The target was rubredoxin from Euryarchaeota: MQRGRYGLQKRLKTRIISDKVFNTKGELMSMAKWQCLECAYMYNPEKGDKSQNVPPGTPFEKLPKTWRCPECKVSIQKYGVFVRRD

The starting binder was an antibody Fv, its heavy (HC) and light (LC) chains each numbered sequentially: VH: EVKLQESGAELVKPGASVKLSCKASGYSFTDGPMDWVKQRPGQGLEWIGNIVPQNGIINYNEKFKNKATLTVDTSSSTAYMQLSSLTSDDSAVYYCARYFFVQKGGKIRRMEFWGQGTSVTVSS VL: DIVMTQSQKFMSTSVGDRVSITCKASQNIYNLLSWYQQKPGKSPKPLIYWATRRHTGVPDRFTGSRSGTDFTLTISNVQSEDLADYFCEQRFGSGYTFGAGTKLELK

The two are predicted to dock like this:
Amino acid sequence: MQRGRYGLQKRLKTRIISDKVFNTKGELMSMAKWQCLECAYMYNPEKGDKSQNVPPGTPFEKLPKTWRCPECKVSIQKYGVFVRRD
Amino acid sequence: EVKLQESGAELVKPGASVKLSCKASGYSFTDGPMDWVKQRPGQGLEWIGNIVPQNGIINYNEKFKNKATLTVDTSSSTAYMQLSSLTSDDSAVYYCARYFFVQKGGKIRRMEFWGQGTSVTVSS
Amino acid sequence: DIVMTQSQKFMSTSVGDRVSITCKASQNIYNLLSWYQQKPGKSPKPLIYWATRRHTGVPDRFTGSRSGTDFTLTISNVQSEDLADYFCEQRFGSGYTFGAGTKLELK
């Protein structure tokens, strides 16, 4: 499942756990890659996105609402457009 | 071989509902969205919506939000679309289509497949 | 909604000719534009994605190009099997929209 993890933050049975918005496998979630379903761009948290001032180590769930796919420019707020690919 | 097999033609009365199916084979059902598209005779194509099987997220064209209901059954690799409160404007061919990405020779390619279409005829 | 305008409803051509079919977006859609070919009684066949990339199996006589919000499908050395309807589709917006189509006919 997705989280679209939009400004929506957070299916709350999983909740307010800290400033790290993860399931029980926090480290694994922070390293998960996410793929744009329109253009196949793969967001890699280890690399971040320098073009939009996203530092390395930034989990997908912490991307700003203004973030857009660097390749095709679709908004992160386009519901469901990014899917987790581990 | 990737295949989308749609259900057979429907002849239905106004006011009824119909549930169309689209069975996917040949690639993982969760690798990409399933789109539904309407085409009336002599008219262009209208996107109805899509469903992302991996997370169950559904997007509707506003025009179809109260007409179409999209679901999936991942155990059978089948997507469904129910059309409700049928009128003559709903007479059309309905396509399912899906896409996903593959990597070949270091390049990412979009693969896209369409079903053969399901004809729905609403007759009074 | 993002409106996709194909201003030519019909285009007449001859085998061997070069024809260009246009599609204009009502706003910036970047490269999220697809082209489809459709023959009577058949489902749409994907030709081009991301404005310029050919789908697998599509002959290289089909070329997509973009200038801003103007998109062009060019068919060089037209063959009789290329006579069909051609549609563009944008996939940038939250809702996807198609152009009305251009029917390519023989003179």
């Amino acid at each position: 499942m997705q989280r679209g993890r939009y400004g929506l933050q957070k299916r709350l049975k999983t909740r307010i756990i800290s400033d790290k918005v993860f399931n029980t496998k926090g480290e694994l979630m922070s390293m998960a890659k996410w793929q744009c379903l329109e253009c196949a761009y793969m967001y890699n948290p280890e690399k971040g996105d320098k073009s939009q001032n996203v530092p390395p180590g930034t989990p997908f769930e912490k991307l700003p609402k203004t973030w857009r796919c660097p390749e095709c420019k679709v908004s992160i707020q386009k519901y469901g457009v990014f899917v987790r690919r581990d | 071989e990737v295949k989308l097999q749609e259900s057979g033609a429907e002849l239905v009365k106004p006011g009824a509902s119909v549930k169309l199916s689209c069975k996917a084979s040949g690639y993982s059902f969760t690798d990409g969205p399933m789109d539904w598209v309407k085409q009336r005779p002599g008219q262009g194509l209208e996107w109805i919506g899509n469903i992302v099987p991996q997370n169950g997220i559904i997007n509707y064209n506003e025009k179809f939000k109260n007409k179409a209901t999209l679901t999936v059954d991942t155990s059978s690799s089948t997507a469904y679309m129910q059309l409700s409160s049928l009128t003559s404007d709903d007479s059309a061919v309905y396509y399912c289509a899906r896409y996903f990405f593959v990597q070949k020779g270091g390049k990412i390619r979009r693969m896209e497949f369409w079903g053969q279409g399901t004809s729905v005829t609403v007759s009074s | 909604d993002i409106v996709m305008t194909q201003s030519q409803k019909f285009m007449s051509t001859s085998v061997g000719d070069r024809v260009s079919i246009t599609c204009k977006a009502s706003q910036n859609i970047y490269n999220l534009l697809s082209w489809y070919q459709q023959k009577p009684g058949k489902s749409p066949k994907p030709l081009i994605y991301w404005a310029t990339r050919r789908h697998t199996g599509v002959p290289d006589r089909f070329t997509g190009s973009r200038s801003g919000t103007d998109f062009t499908l060019t068919i060089s050395n037209v063959q009789s099997e290329d006579l069909a309807d051609y549609f563009c589709e944008q996939r940038f917006g939250s809702g996807y929209t198609f152009g009305a189509g251009t029917k390519l006919e023989l003179k």

Nothing was measured in a lab, and every structure and outcome below is a computed prediction.

The first mutant paired HC G32N in CDR-H1 with HC N55E in CDR-H2, and I'd call it a predicted winner for binding the target. HC Gly32 had made no lasting contact, whereas Asn32 grazed target Arg85. HC Asn55 had brushed target Val83, and Glu55 lost that touch. Elsewhere, HC Tyr99 settled against target Leu37, while HC Gln54 came away from Val83. These small shifts did not clearly explain the gain, and neither replacement could be credited alone. Both were kept, making this design the template for further changes.

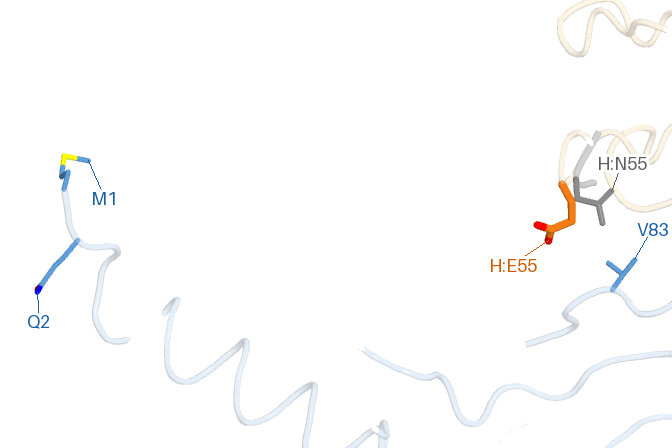
HC N55E is shown near target Met1, Gln2 and Val83, with the old side chain in gray, the new one in orange and target residues in blue. Each close-up shows one of several predicted models, with close polar atoms joined by dashes; the description keeps to bonds found in a majority of the models.

The HC R110I mutant, in CDR-H3, was predicted to leave the binder about as able to bind as the template. HC Arg110 had only skimmed target Leu37 and Glu38, and Ile110 made no regular contact, while HC Phe101 picked up target Gln35. The arginine apparently contributed little at this stage. The template stayed unchanged.

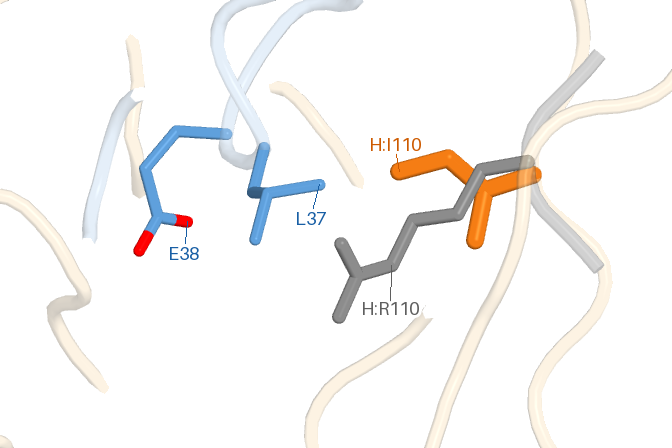
HC R110I is shown beside target Leu37 and Glu38.

For LC L32W with LC F92Q, the expected effect on affinity was strongly detrimental. LC Leu32 in CDR-L1 had rested against target Glu38 and Cys72, and LC Phe92 in CDR-L3 against target Lys73 and Val74. The mutant could not be placed reliably on the target. Tryptophan may have crowded the first site, or glutamine may have covered the second poorly. Neither was kept.

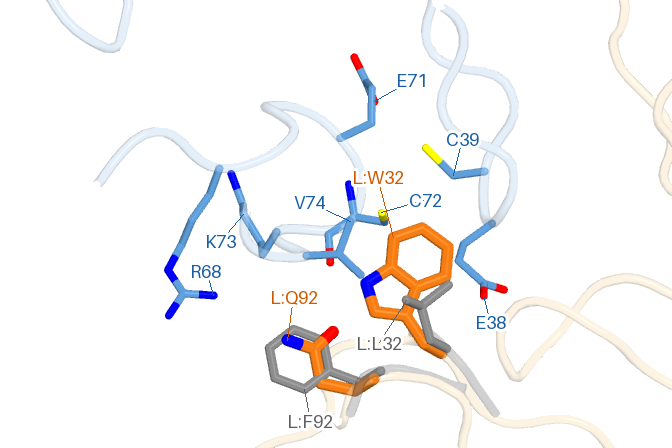
LC L32W and F92Q are overlaid on the template's pose, near target Glu38, Cys72, Lys73 and Val74.

I'd call HC I57F with LC R91W a predicted loser by a wide margin. HC Ile57 in CDR-H2 had lain against target Tyr79 and Gly80. LC Arg91 in CDR-L3 had formed a salt bridge with target Glu38 and a backbone hydrogen bond to target Lys78. No dependable complex emerged. Tryptophan could not have kept the charge pairing, a plausible cause, although the bulkier ring at HC 57 may also have hurt. Both were dropped.

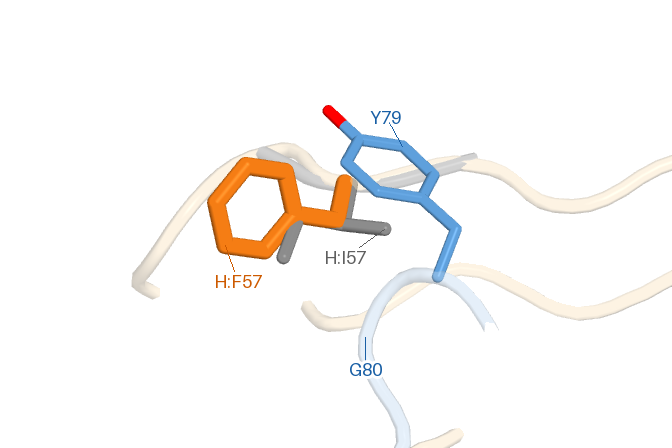
HC I57F is overlaid on the template's pose beside target Tyr79 and Gly80.

The HC P33Y replacement, in CDR-H1, was predicted to leave the binder better able to bind the target. HC Pro33 had contacted only target Leu37. Tyr33 kept that contact and extended to target Glu38, both leaning on it and hydrogen bonding to it, while HC Asn32 closed onto Leu37. Tyrosine probably suited this spot because it offered a ring to the leucine and a hydroxyl to the neighbouring acid. It joined the template.

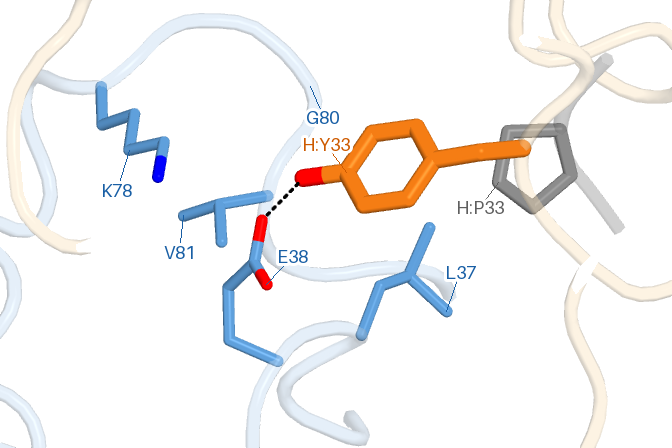
HC P33Y is shown with target Leu37, Glu38, Lys78, Gly80 and Val81.

The computed effect of LC F92M on affinity was detrimental. LC Met92 covered target Lys73 and Val74, as Phe92 had, but HC Asn59 lost its hydrogen bond to the backbone of target Tyr79. The local contacts did not explain the decline, though a flat, rigid ring may have steadied the interface better than a flexible chain. The template kept its phenylalanine.

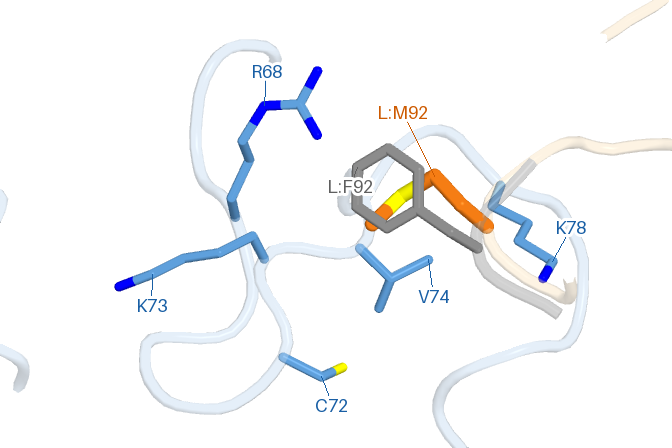
LC F92M is shown with target Arg68, Cys72, Lys73, Val74 and Lys78.

I'd call LC G93D, in CDR-L3, a heavy loser for predicted binding. The backbone of LC Gly93 had hydrogen bonded to target Lys78. Asp93 scarcely reached that lysine and formed no salt bridge, despite its opposite charge. The backbone of LC Phe92 gained a bond to Lys78, evidently without compensating. Glycine probably allowed a loop shape or close approach that a side chain disturbed, and it was retained.

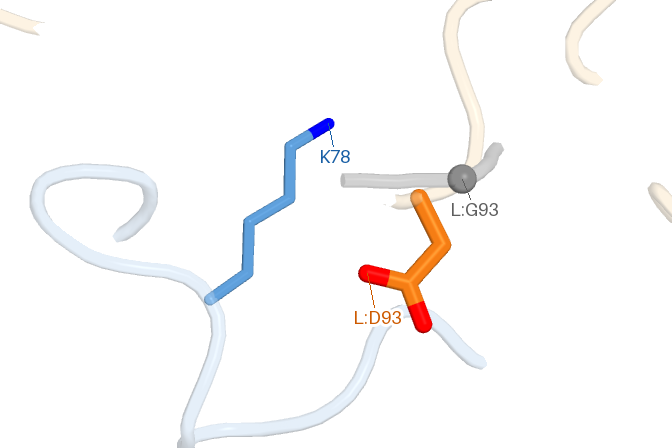
LC G93D is shown beside target Lys78.

The mutant combining HC Y33K and LC R91N was expected to be less able to bind the target. HC Lys33 still lay against target Leu37 but lacked the tyrosine's contacts with target Glu38. LC Asn91 preserved the backbone bond to target Lys78 but gave up the salt bridge to Glu38. HC Asn32 and Val52 also left Leu37, and LC Tyr96 moved against Glu38 while losing its hydrogen bond to Lys78. Removing partners of the acid was a likely cause, with the blame undivided between the replacements. Both were discarded.

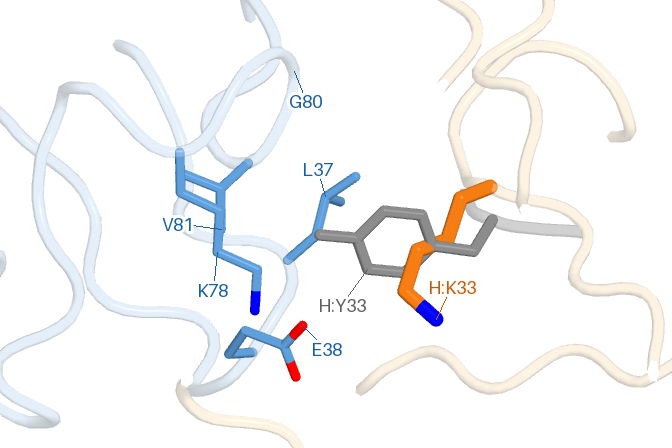
HC Y33K is shown with target Leu37, Glu38, Lys78, Gly80 and Val81.

For HC N32H with LC Y30N, the modelled effect on affinity was severely detrimental. HC Asn32 had touched target Leu37, and LC Tyr30 in CDR-L1 had lain against target Lys73. The mutant gave no trustworthy binding geometry. A short asparagine may have failed to cover the lysine's long hydrocarbon stem, but a poor histidine fit was also possible. The template stood.

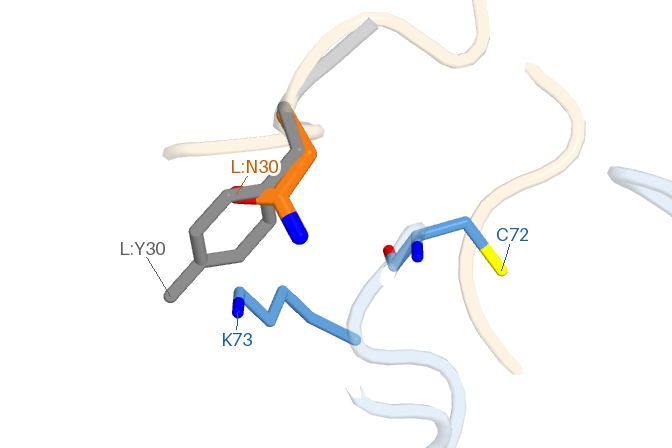
LC Y30N is overlaid on the template's pose beside target Cys72 and Lys73.

I'd call the combination of HC Y99H, LC Y30F and LC G95A a predicted winner. LC Phe30 sat against target Lys73 as the tyrosine had, so that contact needed no hydroxyl. Neither HC 99 in CDR-H3 nor LC 95 in CDR-L3 consistently touched the target before or after. However, HC Arg110 gained hydrogen bonds to the backbone of target Leu37 and Glu38, suggesting an indirect adjustment of the loops. No single replacement could claim the gain, and all three entered the template.

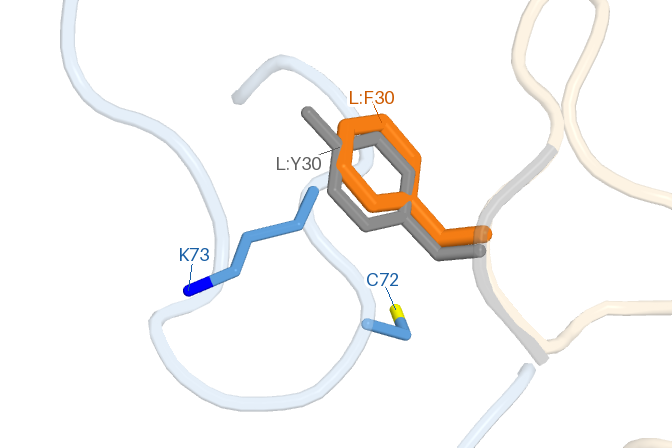
LC Y30F is shown beside target Cys72 and Lys73.

Together, HC R110Y, LC L32N and LC G93R were predicted to leave the binder far less able to bind. HC Arg110 by then held a salt bridge to target Glu38 as well as its bonds to the target backbone. LC Leu32 had contacted target Glu38 and Cys72, and LC Gly93 had bonded to target Lys78. With no credible complex to inspect, the lost charge, the lost nonpolar surface and the bulk replacing glycine all remained suspects. None was carried forward.

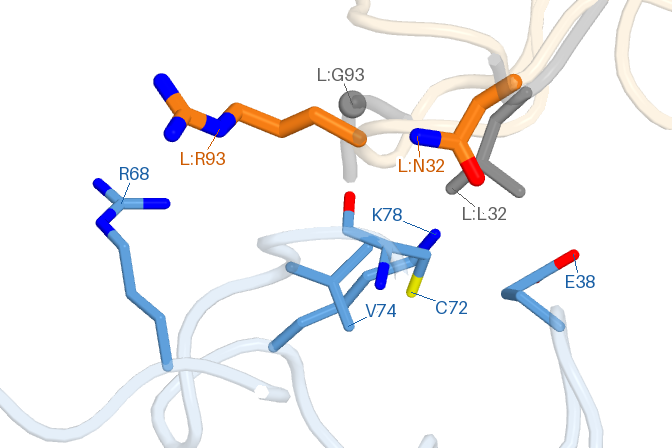
LC L32N and G93R are overlaid on the template's pose, near target Glu38, Cys72 and Lys78.

The expected effect of LC Y96F, in CDR-L3, on affinity was strongly detrimental. LC Tyr96 had hydrogen bonded to both target Glu38 and Lys78. Phe96 still leaned on the lysine but made neither bond. HC Arg110 also lost its bonds to the target backbone, while HC His99 gained one to the backbone of target Leu37 and LC Arg91 pressed against Glu38. Since only a hydroxyl had been removed, that group appeared to support a wider polar network. The tyrosine stayed.

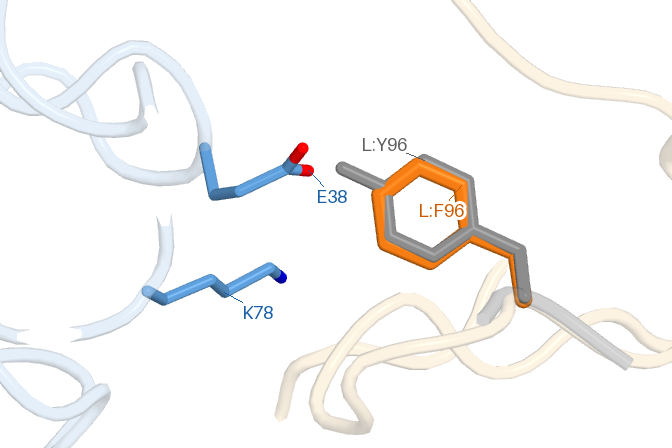
LC Y96F is shown with target Glu38 and Lys78.

I'd call HC I57L with HC N59T and LC F30M a major loser for computed binding. In CDR-H2, HC Ile57 had covered target Tyr79 and Gly80, and HC Asn59 had bonded to the Tyr79 backbone. LC Phe30 had covered target Lys73. The mutant's position on the target was too uncertain to interpret. Altered branching, a shorter polar side chain or the missing ring could each have mattered. The template was unchanged.

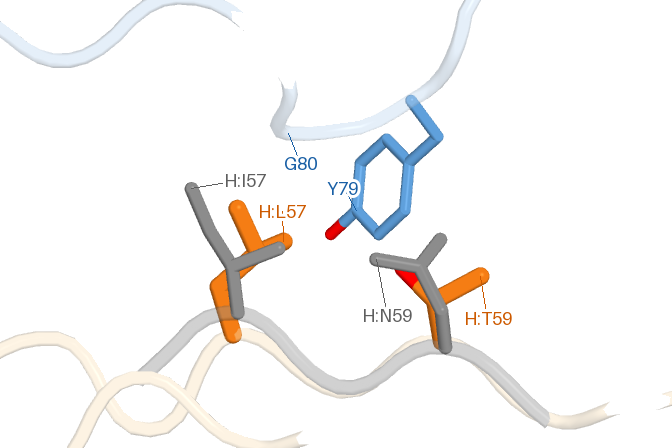
HC I57L and N59T are overlaid on the template's pose beside target Tyr79 and Gly80.

The mutant carrying HC I58V and LC Y96F was predicted to be much less able to bind the target. HC Ile58 in CDR-H2 had grazed target Tyr79, and Val58 lost that touch. LC Phe96 again rested on target Lys78 without bonding to it or to Glu38. HC His99 replaced HC Arg110 as partner to the target Leu37 backbone, HC Phe101 traded target Gln35 for Glu38, and HC Glu55 left target Val83. Y96F alone had already caused a large drop, so little could be inferred about I58V beyond its failure to rescue. Neither was adopted.

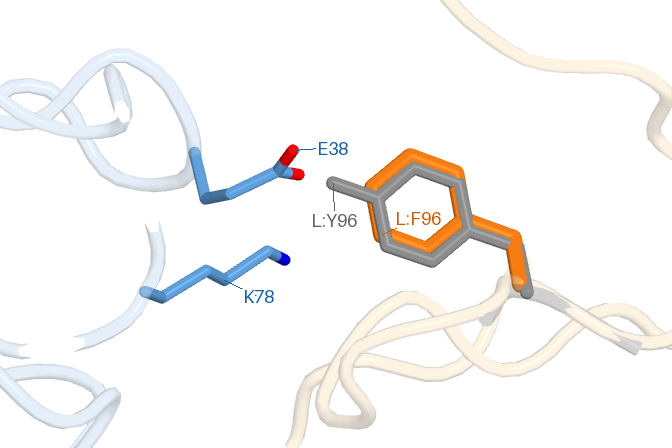
LC Y96F is shown with target Glu38 and Lys78, with the template overlaid on the mutant's pose.

For HC Y33F, the predicted effect on affinity was detrimental. HC Phe33 kept the contact with target Leu37 but lost the hydrogen bond to target Glu38. HC Arg110 released the backbone of both residues, and HC His99 bonded to that of Leu37. This suggested that the hydroxyl was part of the tyrosine's value, although removing it cost less than at LC 96. The template kept HC Tyr33.

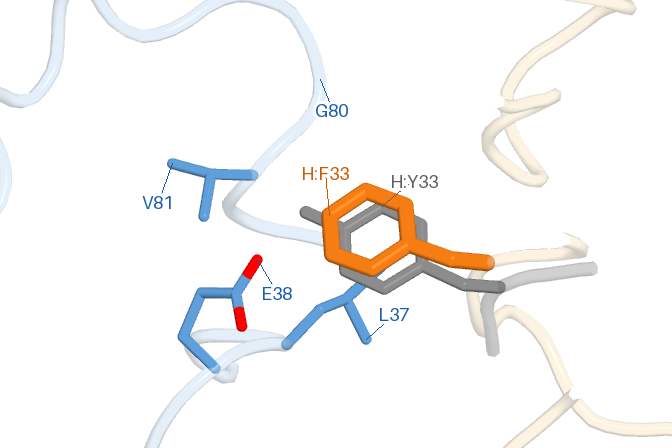
HC Y33F is shown with target Leu37, Glu38, Gly80 and Val81.

I'd call LC L32Y a predicted loser by a large margin. LC Leu32 had fitted against target Glu38 and Cys72, and with tyrosine there no convincing bound arrangement was found. The site probably lacked room for a large ring, consistent with the earlier mutant containing tryptophan, though only here was the position changed alone. Leucine was retained.

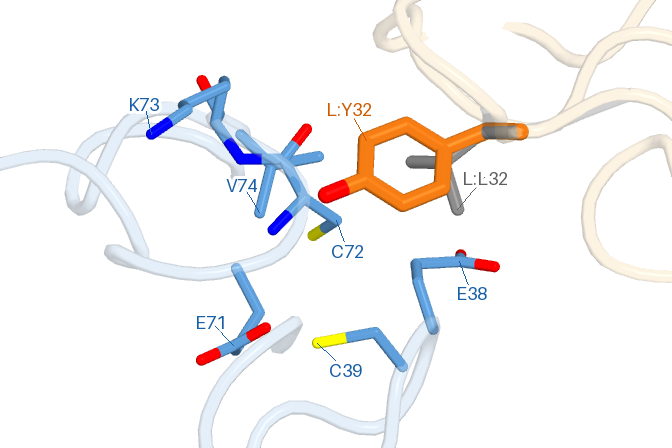
LC L32Y is overlaid on the template's pose, near target Glu38, Cys39, Cys72 and Lys73.

The best design carried HC G32N, P33Y, N55E and Y99H with LC Y30F and G95A: VH: EVKLQESGAELVKPGASVKLSCKASGYSFTDNYMDWVKQRPGQGLEWIGNIVPQEGIINYNEKFKNKATLTVDTSSSTAYMQLSSLTSDDSAVYYCARHFFVQKGGKIRRMEFWGQGTSVTVSS VL: DIVMTQSQKFMSTSVGDRVSITCKASQNIFNLLSWYQQKPGKSPKPLIYWATRRHTGVPDRFTGSRSGTDFTLTISNVQSEDLADYFCEQRFGSAYTFGAGTKLELK

It was predicted to bind far better than the starting design, with moderate confidence in the modelled interface.

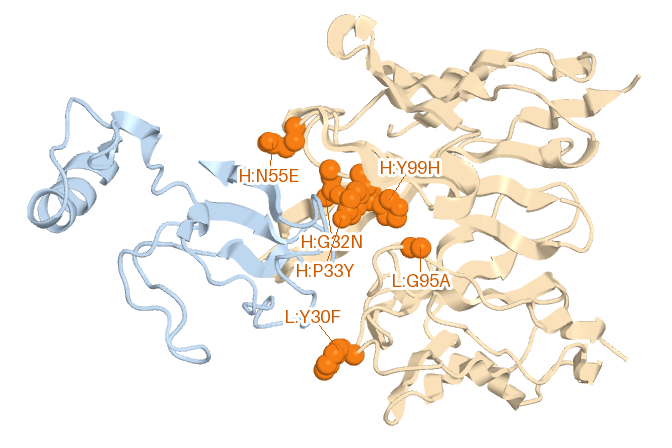
The whole final complex is shown with the target in pale blue, the binder in pale orange and the side chains that differ from the start as orange spheres.

Above all, the predictions favored surrounding target Glu38 with hydrogen bond donors and positive charge. These came from tyrosines at HC 33 and LC 96 and arginines at LC 91 and HC 110, the last becoming engaged only after changes elsewhere. Target Lys78 was best served by LC Tyr96 and the CDR-L3 backbone, with glycine at LC 93.

Around that polar centre, the predictions favored close nonpolar contact: leucine at LC 32 against target Cys72, aromatic rings at LC 30 and 92 over target Lys73, and HC Ile57 on target Tyr79 and Gly80, beside the hydrogen bond from HC Asn59. The evidence for LC 30, LC 91, HC 57 and HC 59 came only from combined replacements. HC Phe101, HC Ile108 and LC Trp50 covered the stretch around target Cys39 and Ala40 but were never varied.

The changes to avoid, as predicted, were removing the hydroxyl at HC 33 or LC 96, putting a large ring at LC 32, swapping the LC 92 ring for methionine and adding a charged side chain at LC 93. Even tyrosine to phenylalanine was costly where the hydroxyl reached target Glu38.